# A minibinder against a TIL domain-containing protein

The starting design is a helical minibinder of 94 residues that rests on its target, a TIL domain-containing protein, mainly through helices 1 and 6.

Target sequence: MGQLFITLLVVFFLKSSLGSQPCGVNEYLESCAKDCLYDNCPKNAQDDSVSCASPKECVSACKCIFNHRRADNGTCIQTTSCPPFDCPANEVFDPCPSFCPGEDCKSATPHGLCPFPMLLVVYCTPSCRCPRGHWRKNGVCVPYEECGI

Starting design: GDEYREYLQAYLEHIVKRAKRMFSREEFERAMEKFLERNPEMRRYLTPDGKFLKEAEKADAALLLRARRSFVRVFREAATDQQAKEVFAALEAQ

Modelled complex:
Amino acid sequence: MGQLFITLLVVFFLKSSLGSQPCGVNEYLESCAKDCLYDNCPKNAQDDSVSCASPKECVSACKCIFNHRRADNGTCIQTTSCPPFDCPANEVFDPCPSFCPGEDCKSATPHGLCPFPMLLVVYCTPSCRCPRGHWRKNGVCVPYEECGI
Amino acid sequence: GDEYREYLQAYLEHIVKRAKRMFSREEFERAMEKFLERNPEMRRYLTPDGKFLKEAEKADAALLLRARRSFVRVFREAATDQQAKEVFAALEAQ
Repeated sequence: MGQLFITLLVVFFLKSSLGSQPCGVNEYLESCAKDCLYDNCPKNAQDDSVSCASPKECVSACKCIFNHRRADNGTCIQTTSCPPFDCPANEVFDPCPSFCPGEDCKSATPHGLCPFPMLLVVYCTPSCRCPRGHWRKNGVCVPYEECGI
Repeated sequence: GDEYREYLQAYLEHIVKRAKRMFSREEFERAMEKFLERNPEMRRYLTPDGKFLKEAEKADAALLLRARRSFVRVFREAATDQQAKEVFAALEAQ
């Protein structure tokens, strides 16, 4: 009876001591963490539009490393690996859209190529985008020919 | 030409939007005021809460390039968390 209790307690204490990791894989300890929806894989296009809330007092928290998001199972995965969310009709999910060419008709080109030297995408924002060859006119994806002037 | 200017304005709008998502409202407006103090010509085109005014279509390319560079540096300096620091450091390195 006492031997079994002692064995279980020793295993418990060893696990507790050995398990003192500050953060998991692809995480870092942020000393004054903000509560940000962009910390997670987005569930819809609106999730990335909300600004962060500053806490009144600094509280440490584990956050995903750069260009990683927290998945539903609690792990930090590359942002490009987040599961796609539903898009409106005539739009497609893009896990890491380029800035150029722009999405609206003002940015439309016949070939869909950026006409300027590109700045690389430094941070992925999963989004619903117009399909290739389509551009936004008043919020609706239309073929290049319908953009007009 | 006008196409390059429009590209530069769209890029500045993009990084302003990024900053609005990565900073709290109070942090963003404080950093934006510092940016506007360093770039007073931009007050005609951009509000402290990050809205572009219609007059922004009149900002020239040289101003937009200087404003982009200054904006990125101000927001890198203002960042309080590592993700924001890394995003604005990467933008500054370009």

On binder helix 1, Tyr4, Tyr7, Tyr11 and His14 cover a hydrophobic target patch around Phe99 and Phe116, while Arg21 reaches the target's polar loop at Asp48. Helix 6 lies across the target's Tyr28, Phe66 and Val122. All structures and outcomes here are computed rather than measured, with binding judged by how a structure predictor rates each variant's interface.

## Helix 1, the loops and their surroundings

What does Y45F do in binder helix 3? It is computed to be neutral. Neither ring keeps a steady contact with the target, so the lost hydroxyl has no evident interface role. The starting design remains the current lead.

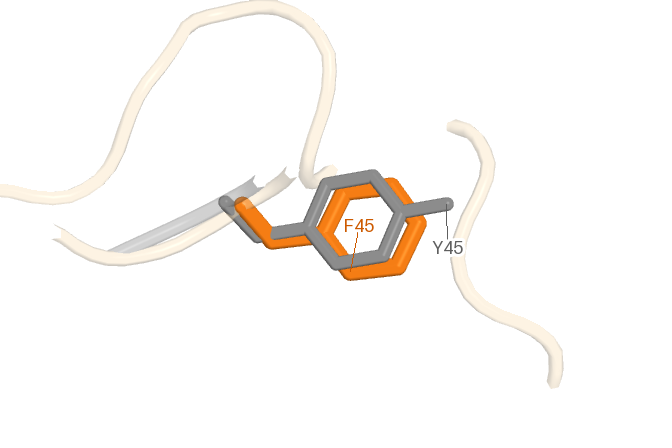
Y45F has no target residue near enough to draw; close-ups show the old side chain in gray, the new in orange and target residues in blue. These views use one predicted model apiece and draw its polar contacts as dashes; a bond that most other predictions lack is treated as absent in the text.

How does H14Y fare in helix 1? Predicted binding is about the same, and the change is dropped. Both rings lie against the target's Phe99, suggesting that histidine already supplies the flat surface this spot can use.

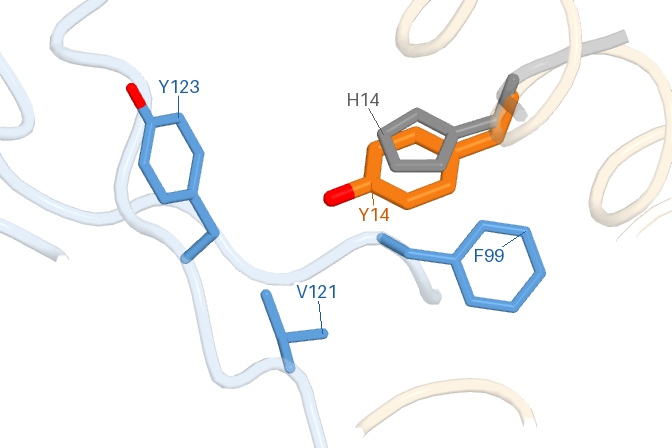
H14Y beside target Phe99, Val121 and Tyr123.

What comes of R25D+D81I+Q94F, in helix 2 and two loop positions? The combination is computed to be strongly unfavorable. Binder position 25 has no steady partner either way. Ile81 still touches target Glu30 but lacks aspartate's salt bridge to Lys34, and Phe94 leans on target Leu120 without glutamine's hydrogen bond to that backbone. The binder also shifts. Lost polar anchors may be responsible, but no single change can be blamed.

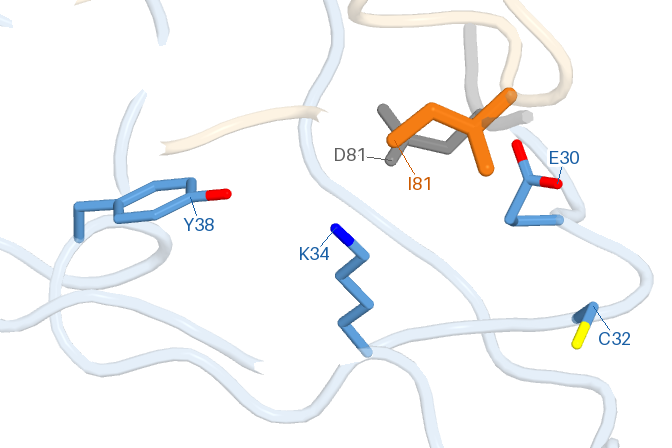
D81I with target Glu30, Cys32, Lys34 and Tyr38.

Does K20D matter, near the end of helix 1? It makes no appreciable computed difference. Lysine only grazes target Ser51, whereas Asp20 hydrogen-bonds to it through both backbone and side chain. Such bonds may simply replace bonds to water.

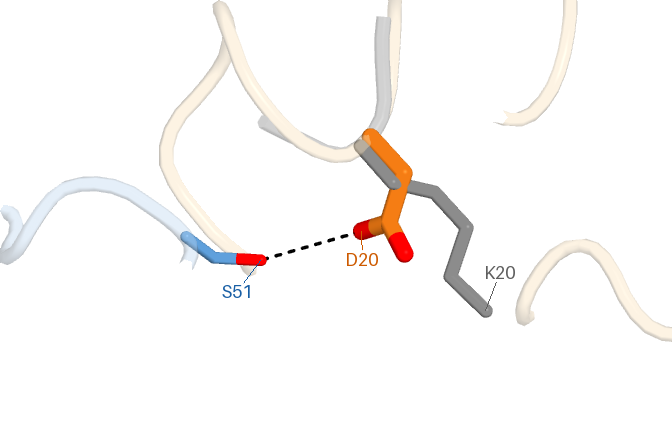
K20D next to target Ser51.

And K20R at the same position? This is computed to be favorable and becomes the current lead. Arg20 bonds to target Ser51 through its backbone, but so does aspartate, so the benefit probably lies elsewhere. Binder Phe23 gains a backbone-to-backbone hydrogen bond with target Cys52, Arg21 a salt bridge to target Asp48, and Thr80 a hydrogen bond to target Lys34.

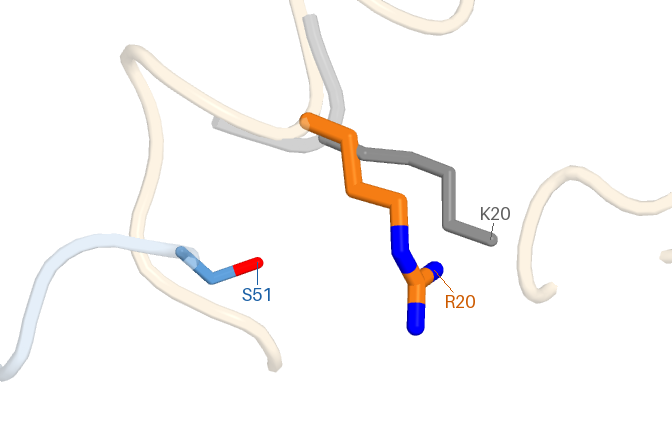
K20R next to target Ser51.

What happens next door with R21Q? The change is computed to be favorable and joins K20R in the current lead. Arginine's salt bridge to target Asp48 gives way to a hydrogen bond, and binder Tyr7 picks up target Cys114. A shorter, neutral side chain may fit this loop more comfortably, despite giving up a charge pair.

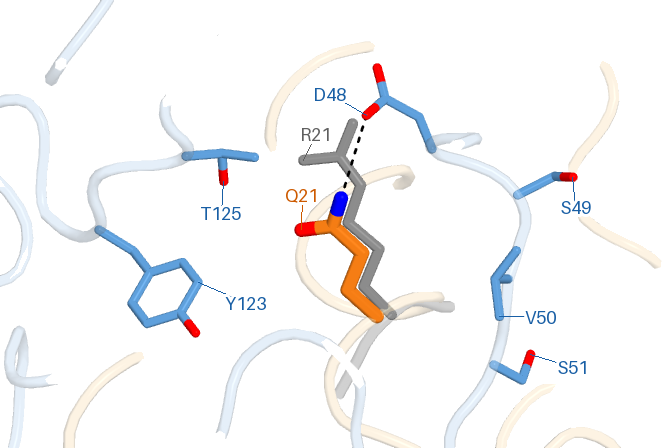
R21Q among target Asp48, Ser49, Val50, Ser51, Tyr123 and Thr125.

What about S24T, in the loop after helix 1? The prediction stays level, so serine is kept. Threonine, with its extra methyl, turns glancing contacts with target Lys34, Cys52 and Ser54 into packing. However, binder Glu27 and Thr80 lose contacts with that lysine, which may cancel the gain.

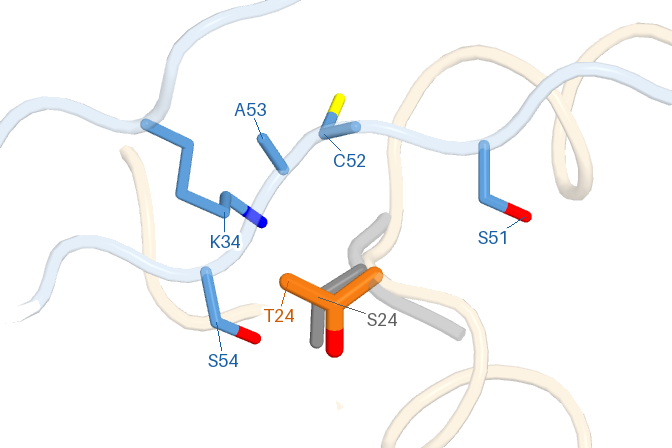
S24T near target Lys34, Cys52 and Ser54.

## Helix 6 and the interface margins

How does helix 6 respond to V87L? Leucine is computed to be favorable and is carried forward. Both side chains rest on target Phe66, while binder Tyr7 loses a hydrogen bond to the backbone of target Pro117. The contacts do not explain the gain, though leucine's longer reach and greater helix propensity could.

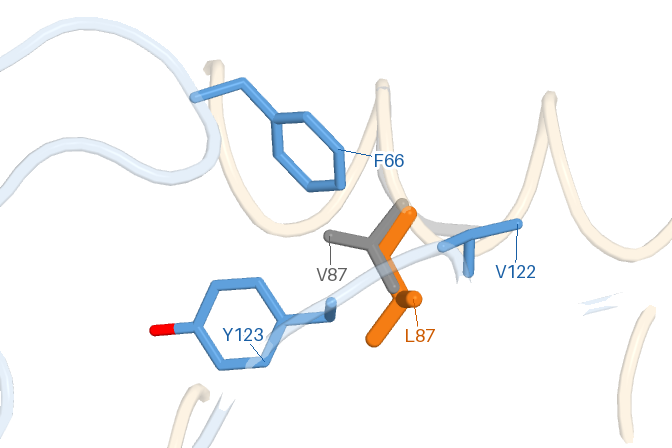
V87L with target Phe66, Val122 and Tyr123.

What is the effect of E6G, early in helix 1? It is computed to be neutral and is not kept. Glutamate only brushes target Lys106 and glycine has no steady partner, so there seems little to lose.

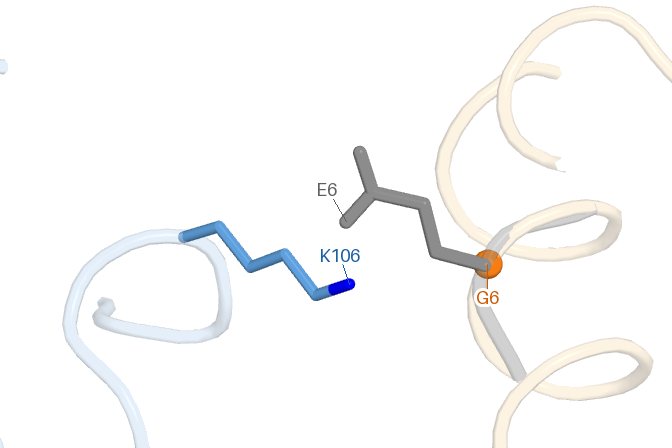
E6G near target Lys106.

What does Q83P do near the start of helix 6? Modelled binding hardly moves, and the current lead stands. Proline keeps the contact with target Tyr28 but gives up packing on Phe66 and a hydrogen bond to the Cys64 backbone. A helix's first turn often accommodates proline, which may offset those losses.

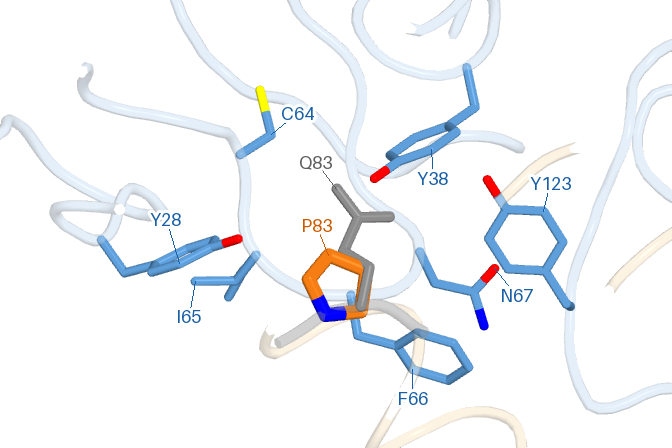
Q83P among target residues including Tyr28, Cys64 and Phe66.

Does R69K in helix 5 make a difference? None of note is computed. The positive charge is preserved, and neither residue steadily engages the target.

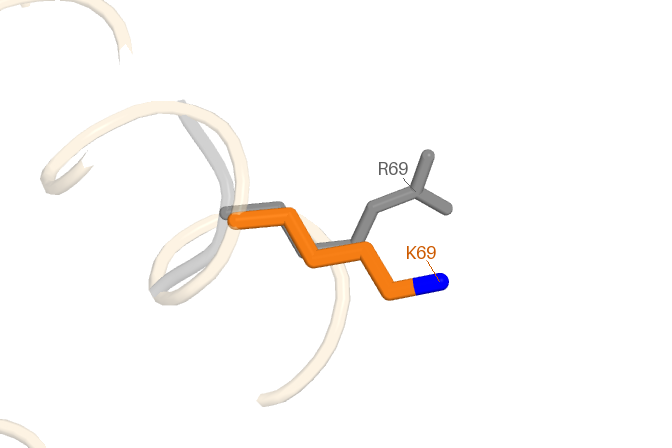
R69K, with no target residue close enough to show.

How about the same swap in helix 2, R25K? This candidate is computed to be on a par with the current lead, which keeps arginine. Both side chains merely skim target Ser51 and Cys52.

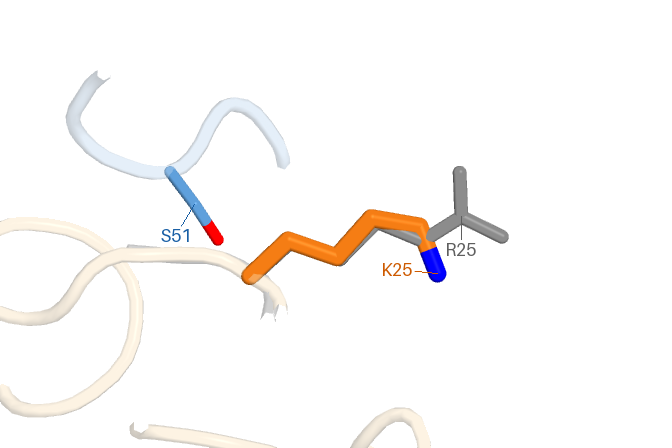
R25K beside target Ser51.

What follows from D81R, a charge reversal just before helix 6? It is computed to be strongly unfavorable. Aspartate touches target Glu30 and forms a salt bridge with Lys34, whereas arginine holds neither, and the binder moves on the target. A bulky positive side chain probably sits poorly beside that lysine.

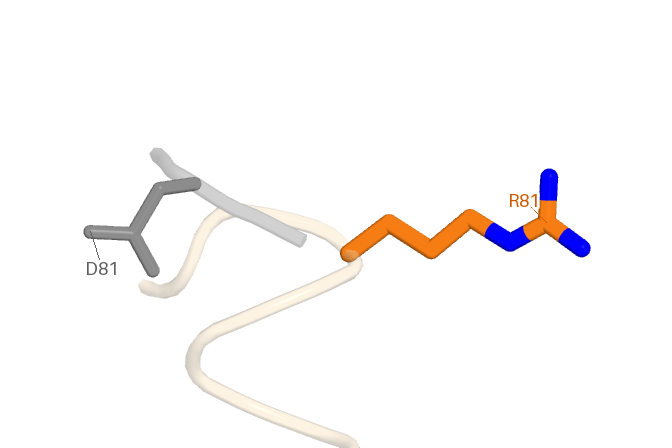
D81R, with the old binder overlaid on the new pose and no target residue near enough to draw.

Where does E57W in helix 4 leave the design? Computed binding is far less favorable. Glutamate's salt bridge to target Lys106 disappears, and tryptophan finds no steady partner. The binder repositions, with Lys17 and Arg20 losing their packing on target Asp48 and Ser49. Binder Glu6 takes over the salt bridge without rescuing the candidate, suggesting that Glu57 helps set the binder's orientation.

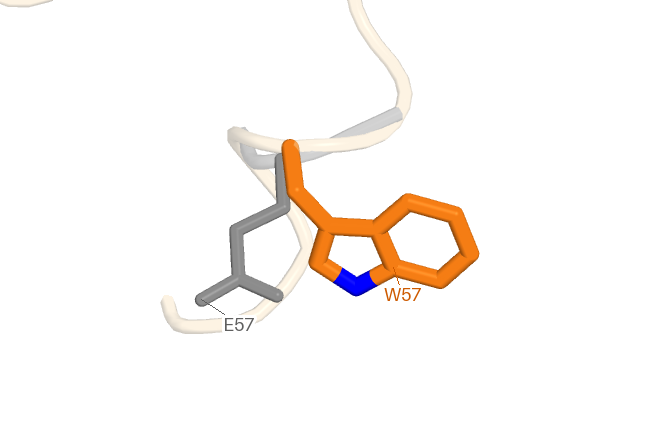
E57W, with the old binder overlaid on the new pose and no target residue near enough to draw.

What does D81S+Q83P+A90L do in and around helix 6? The set is computed to be favorable and becomes the current lead. Ser81 gives up the salt bridge to target Lys34, Pro83 lies against target Tyr28 and Phe66, and Leu90 meets target Val121 where alanine met Val122. Binder Gln82 switches its backbone hydrogen bond from target Glu30 to Tyr28, packs against Ile65 and bonds to the Phe66 backbone. The helix may be better seated, but no single change earns the credit, and Q83P alone is neutral. The Asp81 salt bridge appears dispensable in this setting.

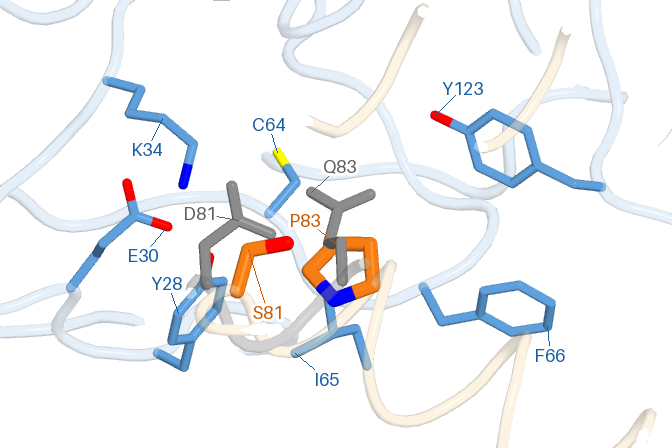
Q83P and D81S among target residues including Tyr28, Glu30, Lys34 and Phe66.

## The end of helix 1

How does M22L turn out? It is computed to be neutral, so methionine stays. Leucine keeps the contact with target Tyr123 and adds Tyr38, but either hydrophobic side chain seems adequate here.

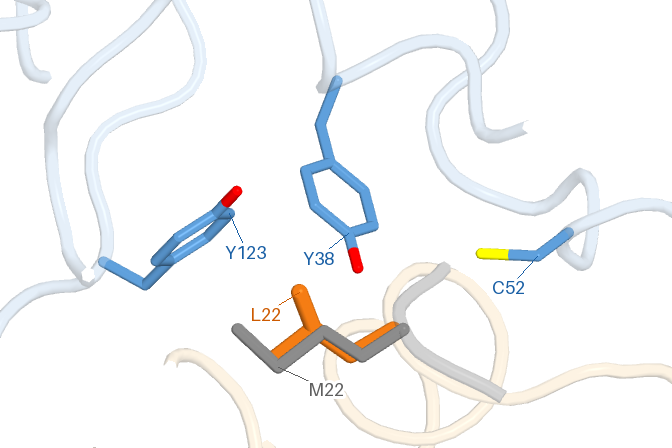
M22L with target Tyr38, Cys52 and Tyr123.

What if Q21R restores the starting residue? The reversal is computed to be unfavorable, and glutamine is retained. Both residues pack against target Tyr38 and Asp48, and arginine adds a salt bridge to Asp48 and a hydrogen bond to Gln46. The contacts alone would suggest a gain, yet the result agrees with R21Q. Immobilizing and desolvating arginine may cost more than its bonds return.

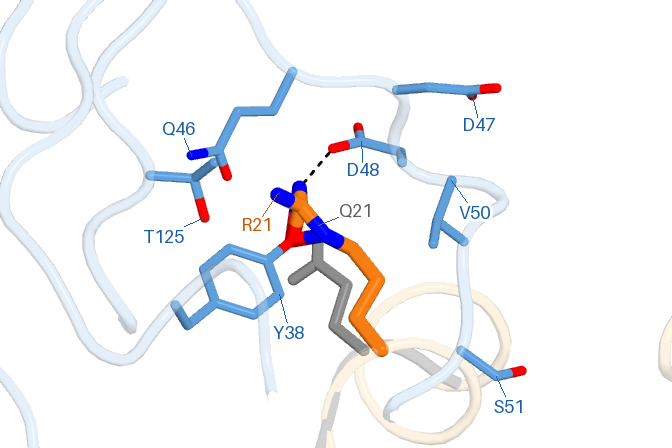
Q21R among target residues including Tyr38, Gln46 and Asp48.

## The whole interface

The best design carries K20R+R21Q+D81S+Q83P+V87L+A90L. Its binding is computed to be far more favorable than the starting design's, and its interface is predicted with confidence.

Final design: GDEYREYLQAYLEHIVKRARQMFSREEFERAMEKFLERNPEMRRYLTPDGKFLKEAEKADAALLLRARRSFVRVFREAATSQPAKELFALLEAQ

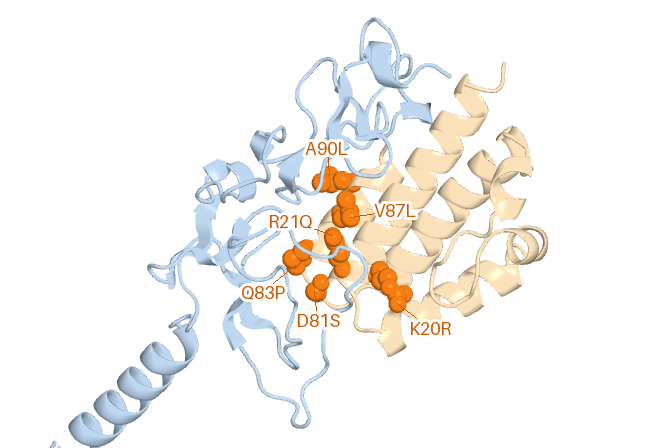
The final complex, with the target pale blue, the binder pale orange and side chains that differ from the start as orange spheres.

What does this target want from a binder? The favored models keep aromatic binder residues at 4, 7, 11 and 14 over the target's Phe99 and Phe116 patch, though only position 14 is varied here. Beside the target's Asp48 loop, the predictions favor arginine at 20 and glutamine over arginine at 21, with methionine or leucine serving equally at 22. Along helix 6 they favor leucine at 87 against target Phe66, plus Ser81, Pro83 and Leu90 as a group, with Gln82 supplying hydrogen bonds.

The predictions also favor keeping binder Glu57, a partner for target Lys106. They argue against tryptophan there, arginine at 81 and the R25D+D81I+Q94F combination, all of which displace the binder. Conservative swaps away from the interface offer little, and extra contacts alone do not ensure better predicted binding.